The target was a BsuPI domain-containing intracellular proteinase inhibitor protein from Bacteroidota, possibly a single domain of it. Its site combined a stretch of beta strand with neighboring helices and loops.

Target sequence: MSNESLNIKLLVSSDTLKLSEVADFMIGLNVTNESDSPVYFNISETELYVNDKKNIAWDLAVQNGTIINLKVQPGKSKTVQWPLGDALFEQTGNIRVELRWKETVQRKEITVSK

Starting minibinder, 93 residues: GLVLLNGSEGMAVYEKKKYFFRAAQPLISDSDDPDYYEKNISLDIFEIKNGKLILVKTIDEKEKVPKKDKKLIKKLQRGFKKVVVIKIKKFLQ

Predicted starting complex, target first:
């Protein structure tokens, strides 16, 4: 019921960056409640994959006790972002980032250069 | 003692328990309050037990920061690591 009412979007601060700039990279999500009732979103149910490997820094970030049960009012949204670039990007190239929540999958490619 | 692994992560042994510390500056916004970010520091404290991380405590500072005040945001980011070390040391005393 409630997961069909929520629109989850993967957010990244840029789809390109230099390896020297990874500390400024922000990643997170937007959750929008498209229903007419308040809905709670459990962010700890999300997973992030980086080049098909489950990212541990994301798992730790979403276990934060103050954000794991976000109340989203009807027609409203919340955004949560973290500066996780140094934990996501260790090499150059096209890096695939995939946010998973239940049946929802959101993908982005990040081009990292020297 | 406290061992910093990078700018936001550390480990320590204290009172025979192993701890892992992870700090971040989550930026939280609500469409009802679009001009502000909420919260500027989050420190998660985990116990390392049987090869697993178990969340023991989260230390948050909850402040509203205007999104347009880029100087303030940058200033908070520059002081981040120092504040994190102080908070870890308070936990370990």
């Amino acid at each position: 019921m409630s997961n069909e009412s929520l629109n989850i979007k993967l957010l990244v601060s840029s789809d390109t960056l230099k390896l020297s700039e990874v500390a400024d990279f922000m990643i997170g999500l937007n959750v929008t409640n498209e229903s007419d009732s308040p809905v709670y979103f459990n962010i700890s149910e999300t997973e992030l994959y980086v080049n098909d490997k489950k990212n541990i820094a994301w798992d730790l970030a979403v276990q934060n006790g103050t954000i794991i049960n976000l109340k989203v009012q009807p027609g409203k949204s919340k955004t949560v972002q973290w500066p996780l670039g140094d934990a996501l990007f260790e090499q150059t190239g096209n890096i695939r980032v995939e946010l998973r929540w239940k049946e929802t999958v959101q993908r982005k490619e990040i081009t990292v250069s020297k | 003692g406290l061992v910093l692994l990078n700018g936001s992560e550390g480990m320590a042994v204290y009172e025979k328990k192993k701890y892992f510390f992870r700090a971040a500056q989550p930026l939280i916004s609500d469409s009802d309050d679009p001009d502000y970010y909420e919260k500027n520091i989050s420190l998660d404290i985990f116990e390392i037990k049987n090869g697993k991380l178990i969340l023991v405590k989260t230390i948050d500072e909850k402040e509203k920061v205007p999104k347009k005040d880029k100087k303030l945001i940058k200033k908070l980011q520059r002081g981040f690591k120092k504040v994190v070390v102080i908070k870890i040391k308070k936990f370990l005393q």

All complexes here were modeled and all binding outcomes predicted, with nothing measured. Each design was made from, and compared with, the baseline, meaning the best design up to that point.

### Design 1

Predicted affinity for S31H, D32Y and F46M together: compromised. Binder S31 had hydrogen-bonded to the backbone of target S77, and binder D32 had formed a salt bridge with target K76, while F46 had no lasting contact. The variant could not be placed reliably. Rings may have disrupted that polar loop, but no mutation was isolated.

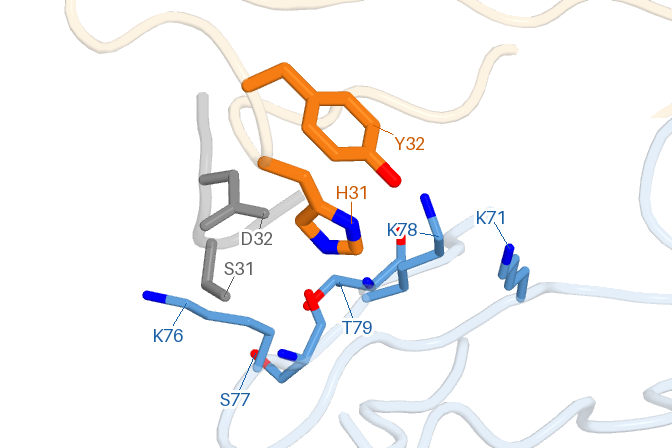
S31H and D32Y overlaid on the earlier pose near target K76 and S77, with old side chains gray, new ones orange and target residues blue. In every panel, a dashed line is a polar contact in that particular model; the text goes by what most predictions agree on, which may be fewer bonds.

### Design 2

Consider K39F, which tended to worsen predicted binding. The lysine had only grazed target I67, and the phenylalanine variant had no dependable binding mode. So faint a contact did not explain the loss.

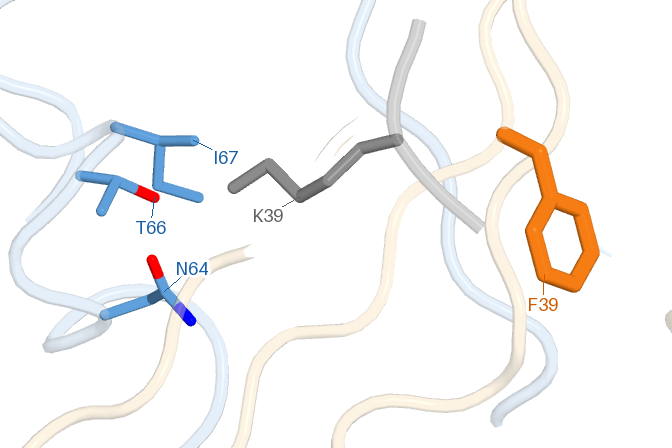
K39F overlaid on the earlier pose near target N64, T66 and I67.

### Design 3

Modeling suggested that D30W loosened binding versus the baseline. Binder D30 had formed a salt bridge with target K78. The new placement was uncertain, but a bulky, neutral indole presumably could not replace that charge pairing.

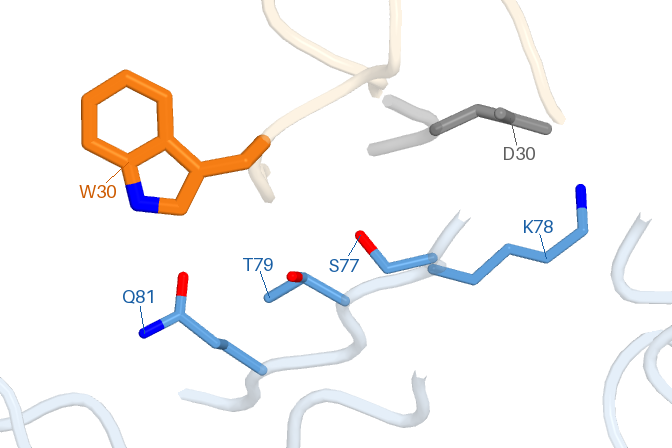
D30W overlaid on the earlier pose near target S77, K78 and T79.

### Design 4

Our model suggested that L27S with S31T hindered recognition of the target. Binder L27 had packed against target M26 and made a backbone hydrogen bond with target Q81. No clear pose emerged. Serine may have offered too little hydrophobic surface, or threonine's branch may have disturbed the bonds to target S77.

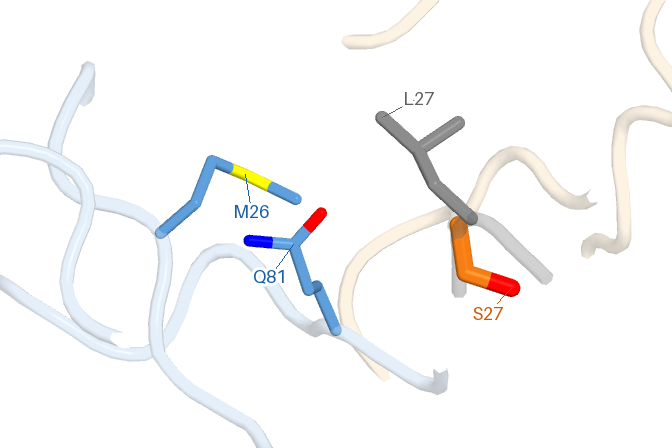
L27S overlaid on the earlier pose near target M26 and Q81.

### Design 5

The thing to know about L27A, F46W and D60N is that together they weakened the predicted interaction. The binder's position became uncertain. Alanine plausibly fell short of target M26, although the other mutations could have contributed, including the lost charge at binder D60, which had brushed target T66.

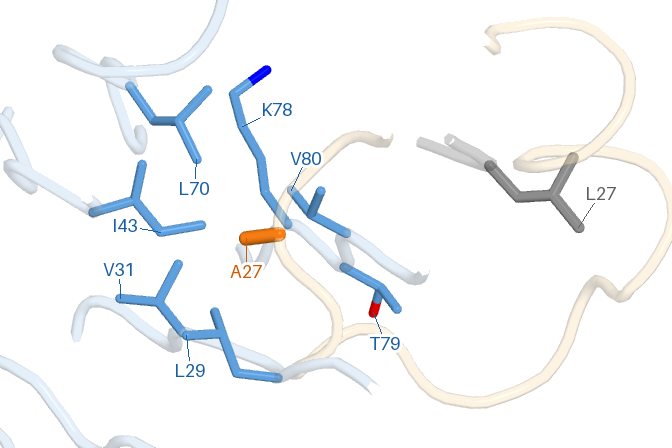
L27A overlaid on the earlier pose near target K78, T79 and V80.

### Design 6

L53I in the binder: predicted to be on par with the baseline. Neither isomer kept contact with the target from this strand position, and the swap was not retained.

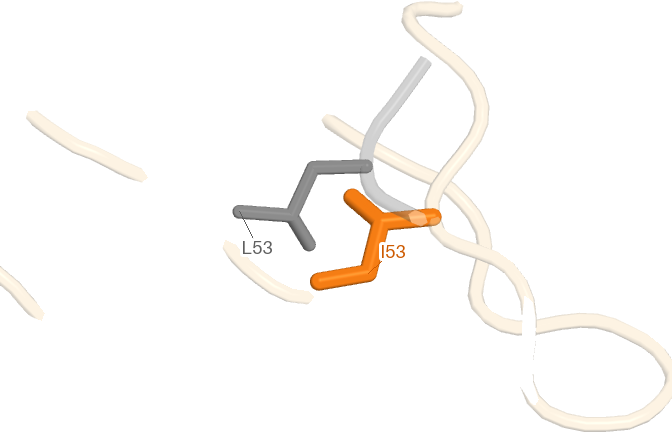
L53I, with the old binder overlaid on the new pose and no target residue nearby.

### Design 7

The modeled complex suggested that P26G did not appreciably change binding. Proline had rested against target W82, which glycine only skimmed. Contacts gained elsewhere may have compensated: binder A24 and Q25 met target N64 and P83, and binder R78 formed a salt bridge with target D24. Proline stayed.

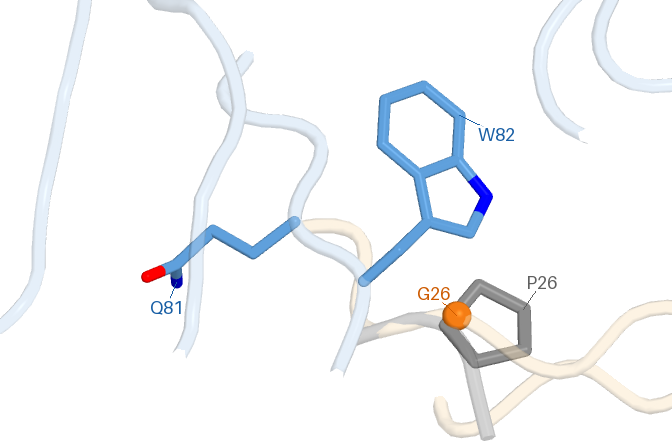
P26G beside target Q81 and W82.

### Design 8

Expected affinity for D30E, K39L and K62R: reduced. The binder lysines had only brushed target I67 and T66, and the variant gave no trustworthy pose. Glutamate kept the charge that had paired with target K78, so either its extra length or the accompanying mutations probably hurt.

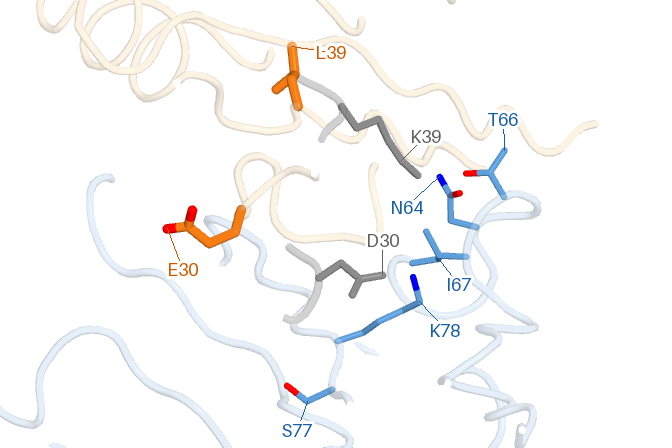
D30E and K39L overlaid on the earlier pose near target I67 and K78.

### Design 9

Consider R22L, L27S and D30H, which together tended to worsen modeled binding. The original residues had engaged target L60, M26 and K78, respectively. No reliable complex emerged, perhaps because packing and a salt bridge were disturbed at once.

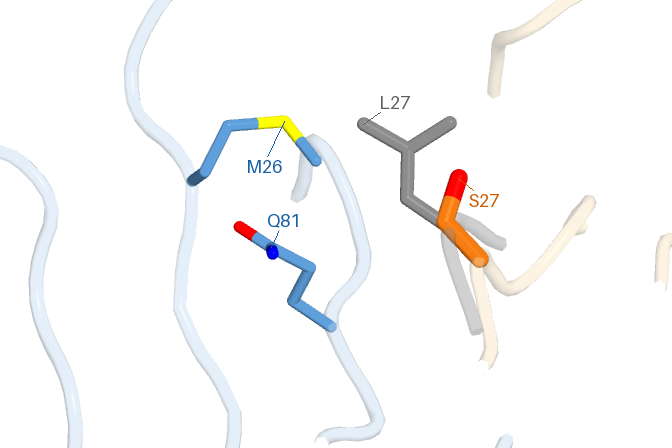
L27S beside target M26 and Q81.

### Design 10

Our model suggested that A24G did not affect recognition. Alanine had made no persistent contact and glycine merely grazed target N64, so the methyl group seemed dispensable here. The starting design remained the baseline.

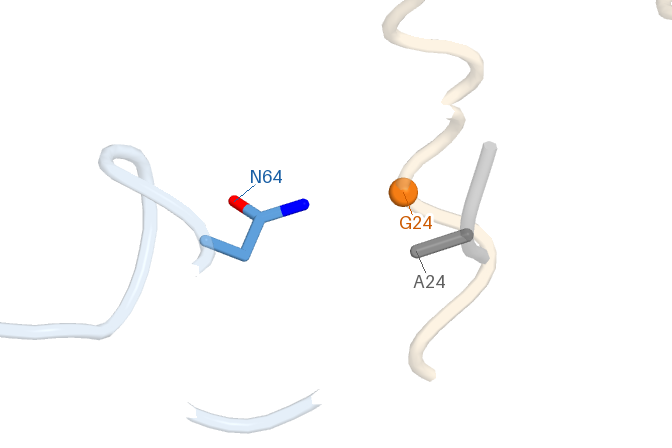
A24G near target N64, with the old binder overlaid on the new pose.

### Design 11

The thing to know about E9M is that it strengthened the predicted interaction. Glutamate in this binder loop had lacked a steady partner, whereas methionine packed against target L60, and binder R22 gained contact with target Q63. A flexible, nonpolar side chain probably suited the leucine better than a carboxylate did. E9M was carried forward.

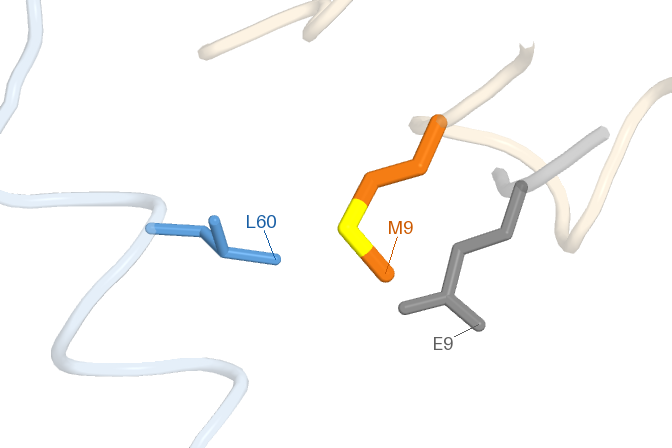
E9M beside target L60.

### Design 12

L27M, D32S and K74I in the binder: predicted to be far poorer than the baseline. Binder D32 and K74 had formed salt bridges with target K76 and D24, respectively. Removing both charges while altering the side chain against target M26 may explain why no convincing pose remained.

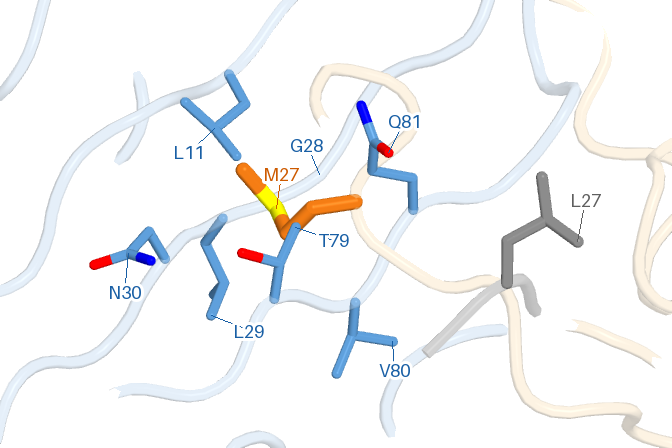
L27M overlaid on the earlier pose near target T79, V80 and Q81.

### Design 13

Modeling suggested that K74P loosened binding greatly. The lysine had reached target D24 from a binder helix, and the variant could not be positioned with confidence. Proline lacks both the charge and the backbone NH, so it may have cost the salt bridge and distorted the helix.

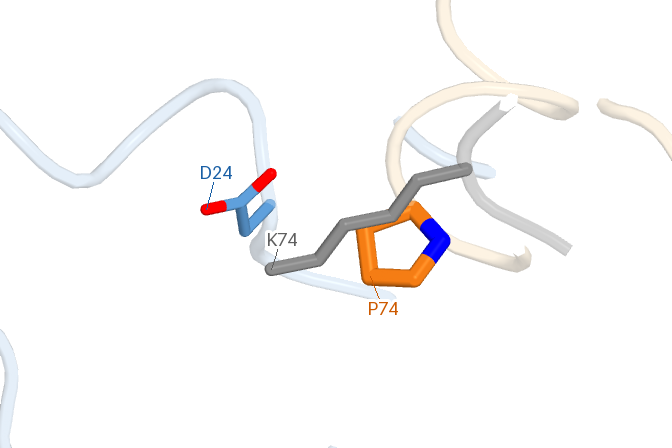
K74P overlaid on the earlier pose near target D24.

### Design 14

Predicted affinity for P26A with F46N: improved. Alanine kept the packing against target W82, and N46 made no steady contact. Binder S42 gained a hydrogen bond to target T66, while binder R22 and D44 lost contacts with target Q63 and N64. That exchange did not clearly explain the gain, though alanine may have suited the strand better than proline. Both mutations were kept.

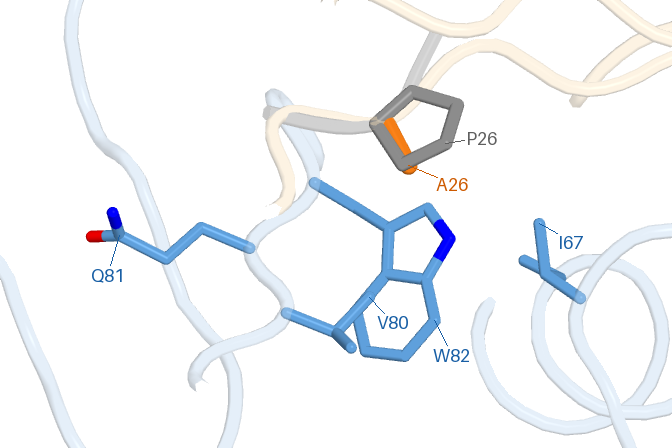
P26A beside target V80, Q81 and W82.

### Design 15

Consider L76K, which tended to improve predicted binding. Neither residue at this binder helix position held contact with the target, and the hydrogen bond from binder S42 to target T66 disappeared. The contacts left the gain unexplained, but L76K joined the baseline.

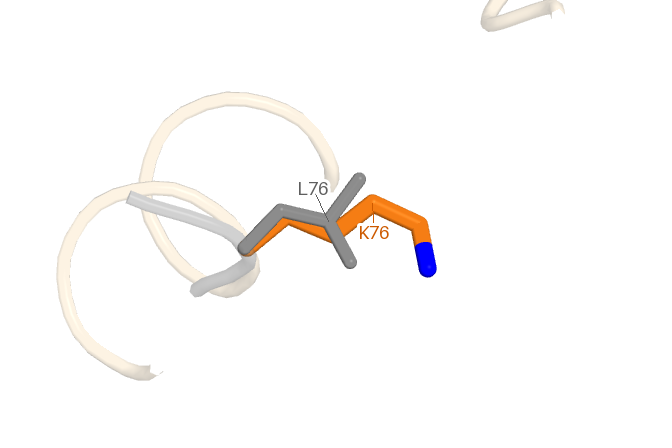
L76K, with no target residue close enough to show.

### Design 16

Our model suggested that L27M with D32Y severely hindered recognition. Methionine preserved the contacts with target M26 and Q81. Tyrosine lay against target Q73 and K76 but lacked aspartate's salt bridge, and binder S31 stopped packing against target S77. The missing charge was a plausible cause, though neither mutation was tested alone.

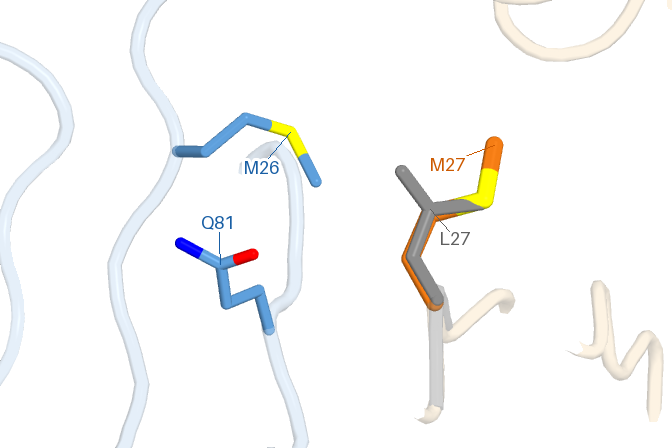
L27M beside target M26 and Q81.

### Design 17

The thing to know about K16S, K62Q and K74R is that together they greatly strengthened the predicted interaction. Binder K74 had by then only grazed target D24, whereas arginine packed against it and formed a salt bridge, perhaps helped by its broad guanidinium group. Position 16 still had no steady contact, and Q62 just reached target I67.

Elsewhere, binder M9 gained packing against target P83 and a backbone hydrogen bond to target D86, while binder G10 paired with the P83 backbone. No single mutation could be credited, and all three were kept.

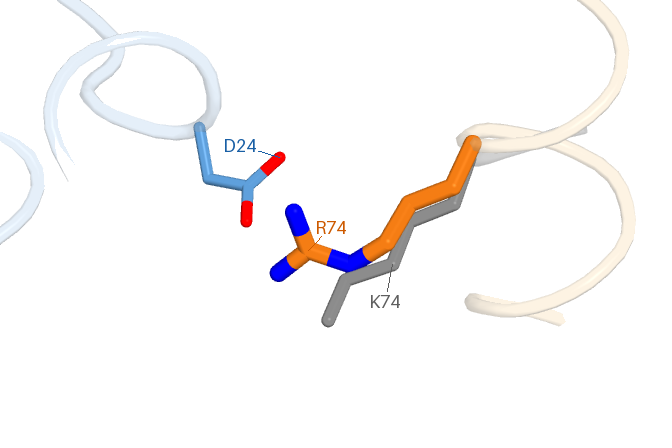
K74R beside target D24.

### Design 18

R22Q, N46F and R74K in the binder: expected to be on par with the baseline. Glutamine gave up arginine's hydrogen bonds to target Q63 and N64, but stayed against target L60 and bonded to its backbone. F46 made no steady contact, K74 retained the salt bridge to target D24, and binder M9 gained packing against target A23. These shifts may have balanced out, and the baseline stood.

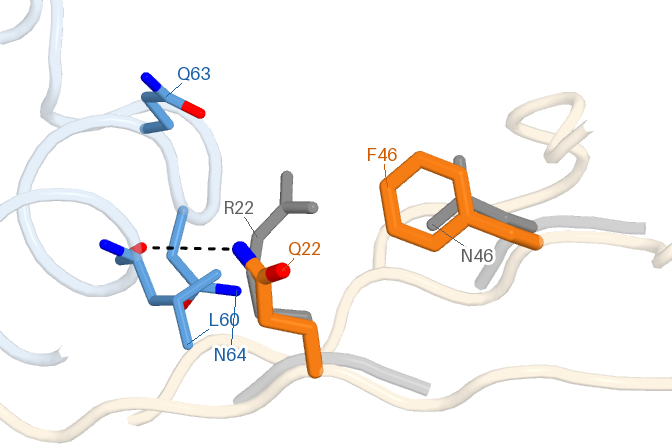
R22Q and N46F with target L60, Q63 and N64.

### What the predictions favored

Design 17 was the best overall, predicted to bind far better than the start. It carried E9M, K16S, P26A, F46N, K62Q, K74R and L76K.

Final sequence: GLVLLNGSMGMAVYESKKYFFRAAQALISDSDDPDYYEKNISLDINEIKNGKLILVKTIDEQEKVPKKDKKLIRKKQRGFKKVVVIKIKKFLQ

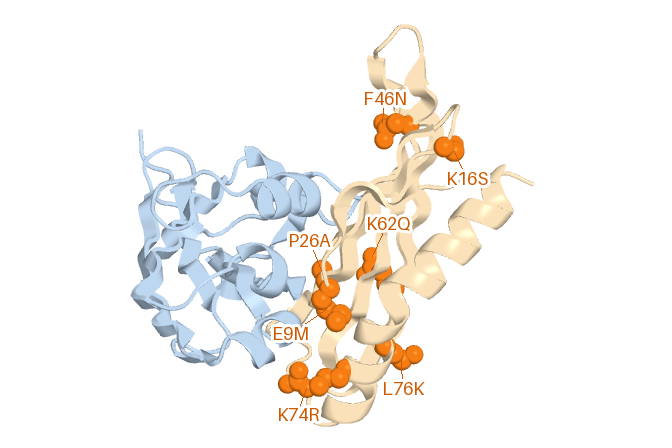
The final complex, with the target pale blue, the binder pale orange and side chains changed from the start as orange spheres.

The predictions favored a binder strand and adjoining loop whose backbone, at L27, S29 and S31, paired with target Q81, T79 and S77. Along it, nonpolar A26, L27 and I28 covered target W82, M26 and V80, while acidic D30 and D32 faced target K78 and K76.

Around that core, they favored methionine at binder position 9, finally against target P83, and a positive charge at 74, arginine or lysine, opposite target D24. Binder M11 packed against target A57, L60 and L84, and polar binder residues at 22, 42, 44 and 60 hydrogen-bonded along target Q63 to T66.

The predictions argued against tryptophan at binder position 30, phenylalanine at 39 and proline at 74. Every design replacing L27, S31 or D32 also fared worse, so those looked worth preserving, although none was changed on its own.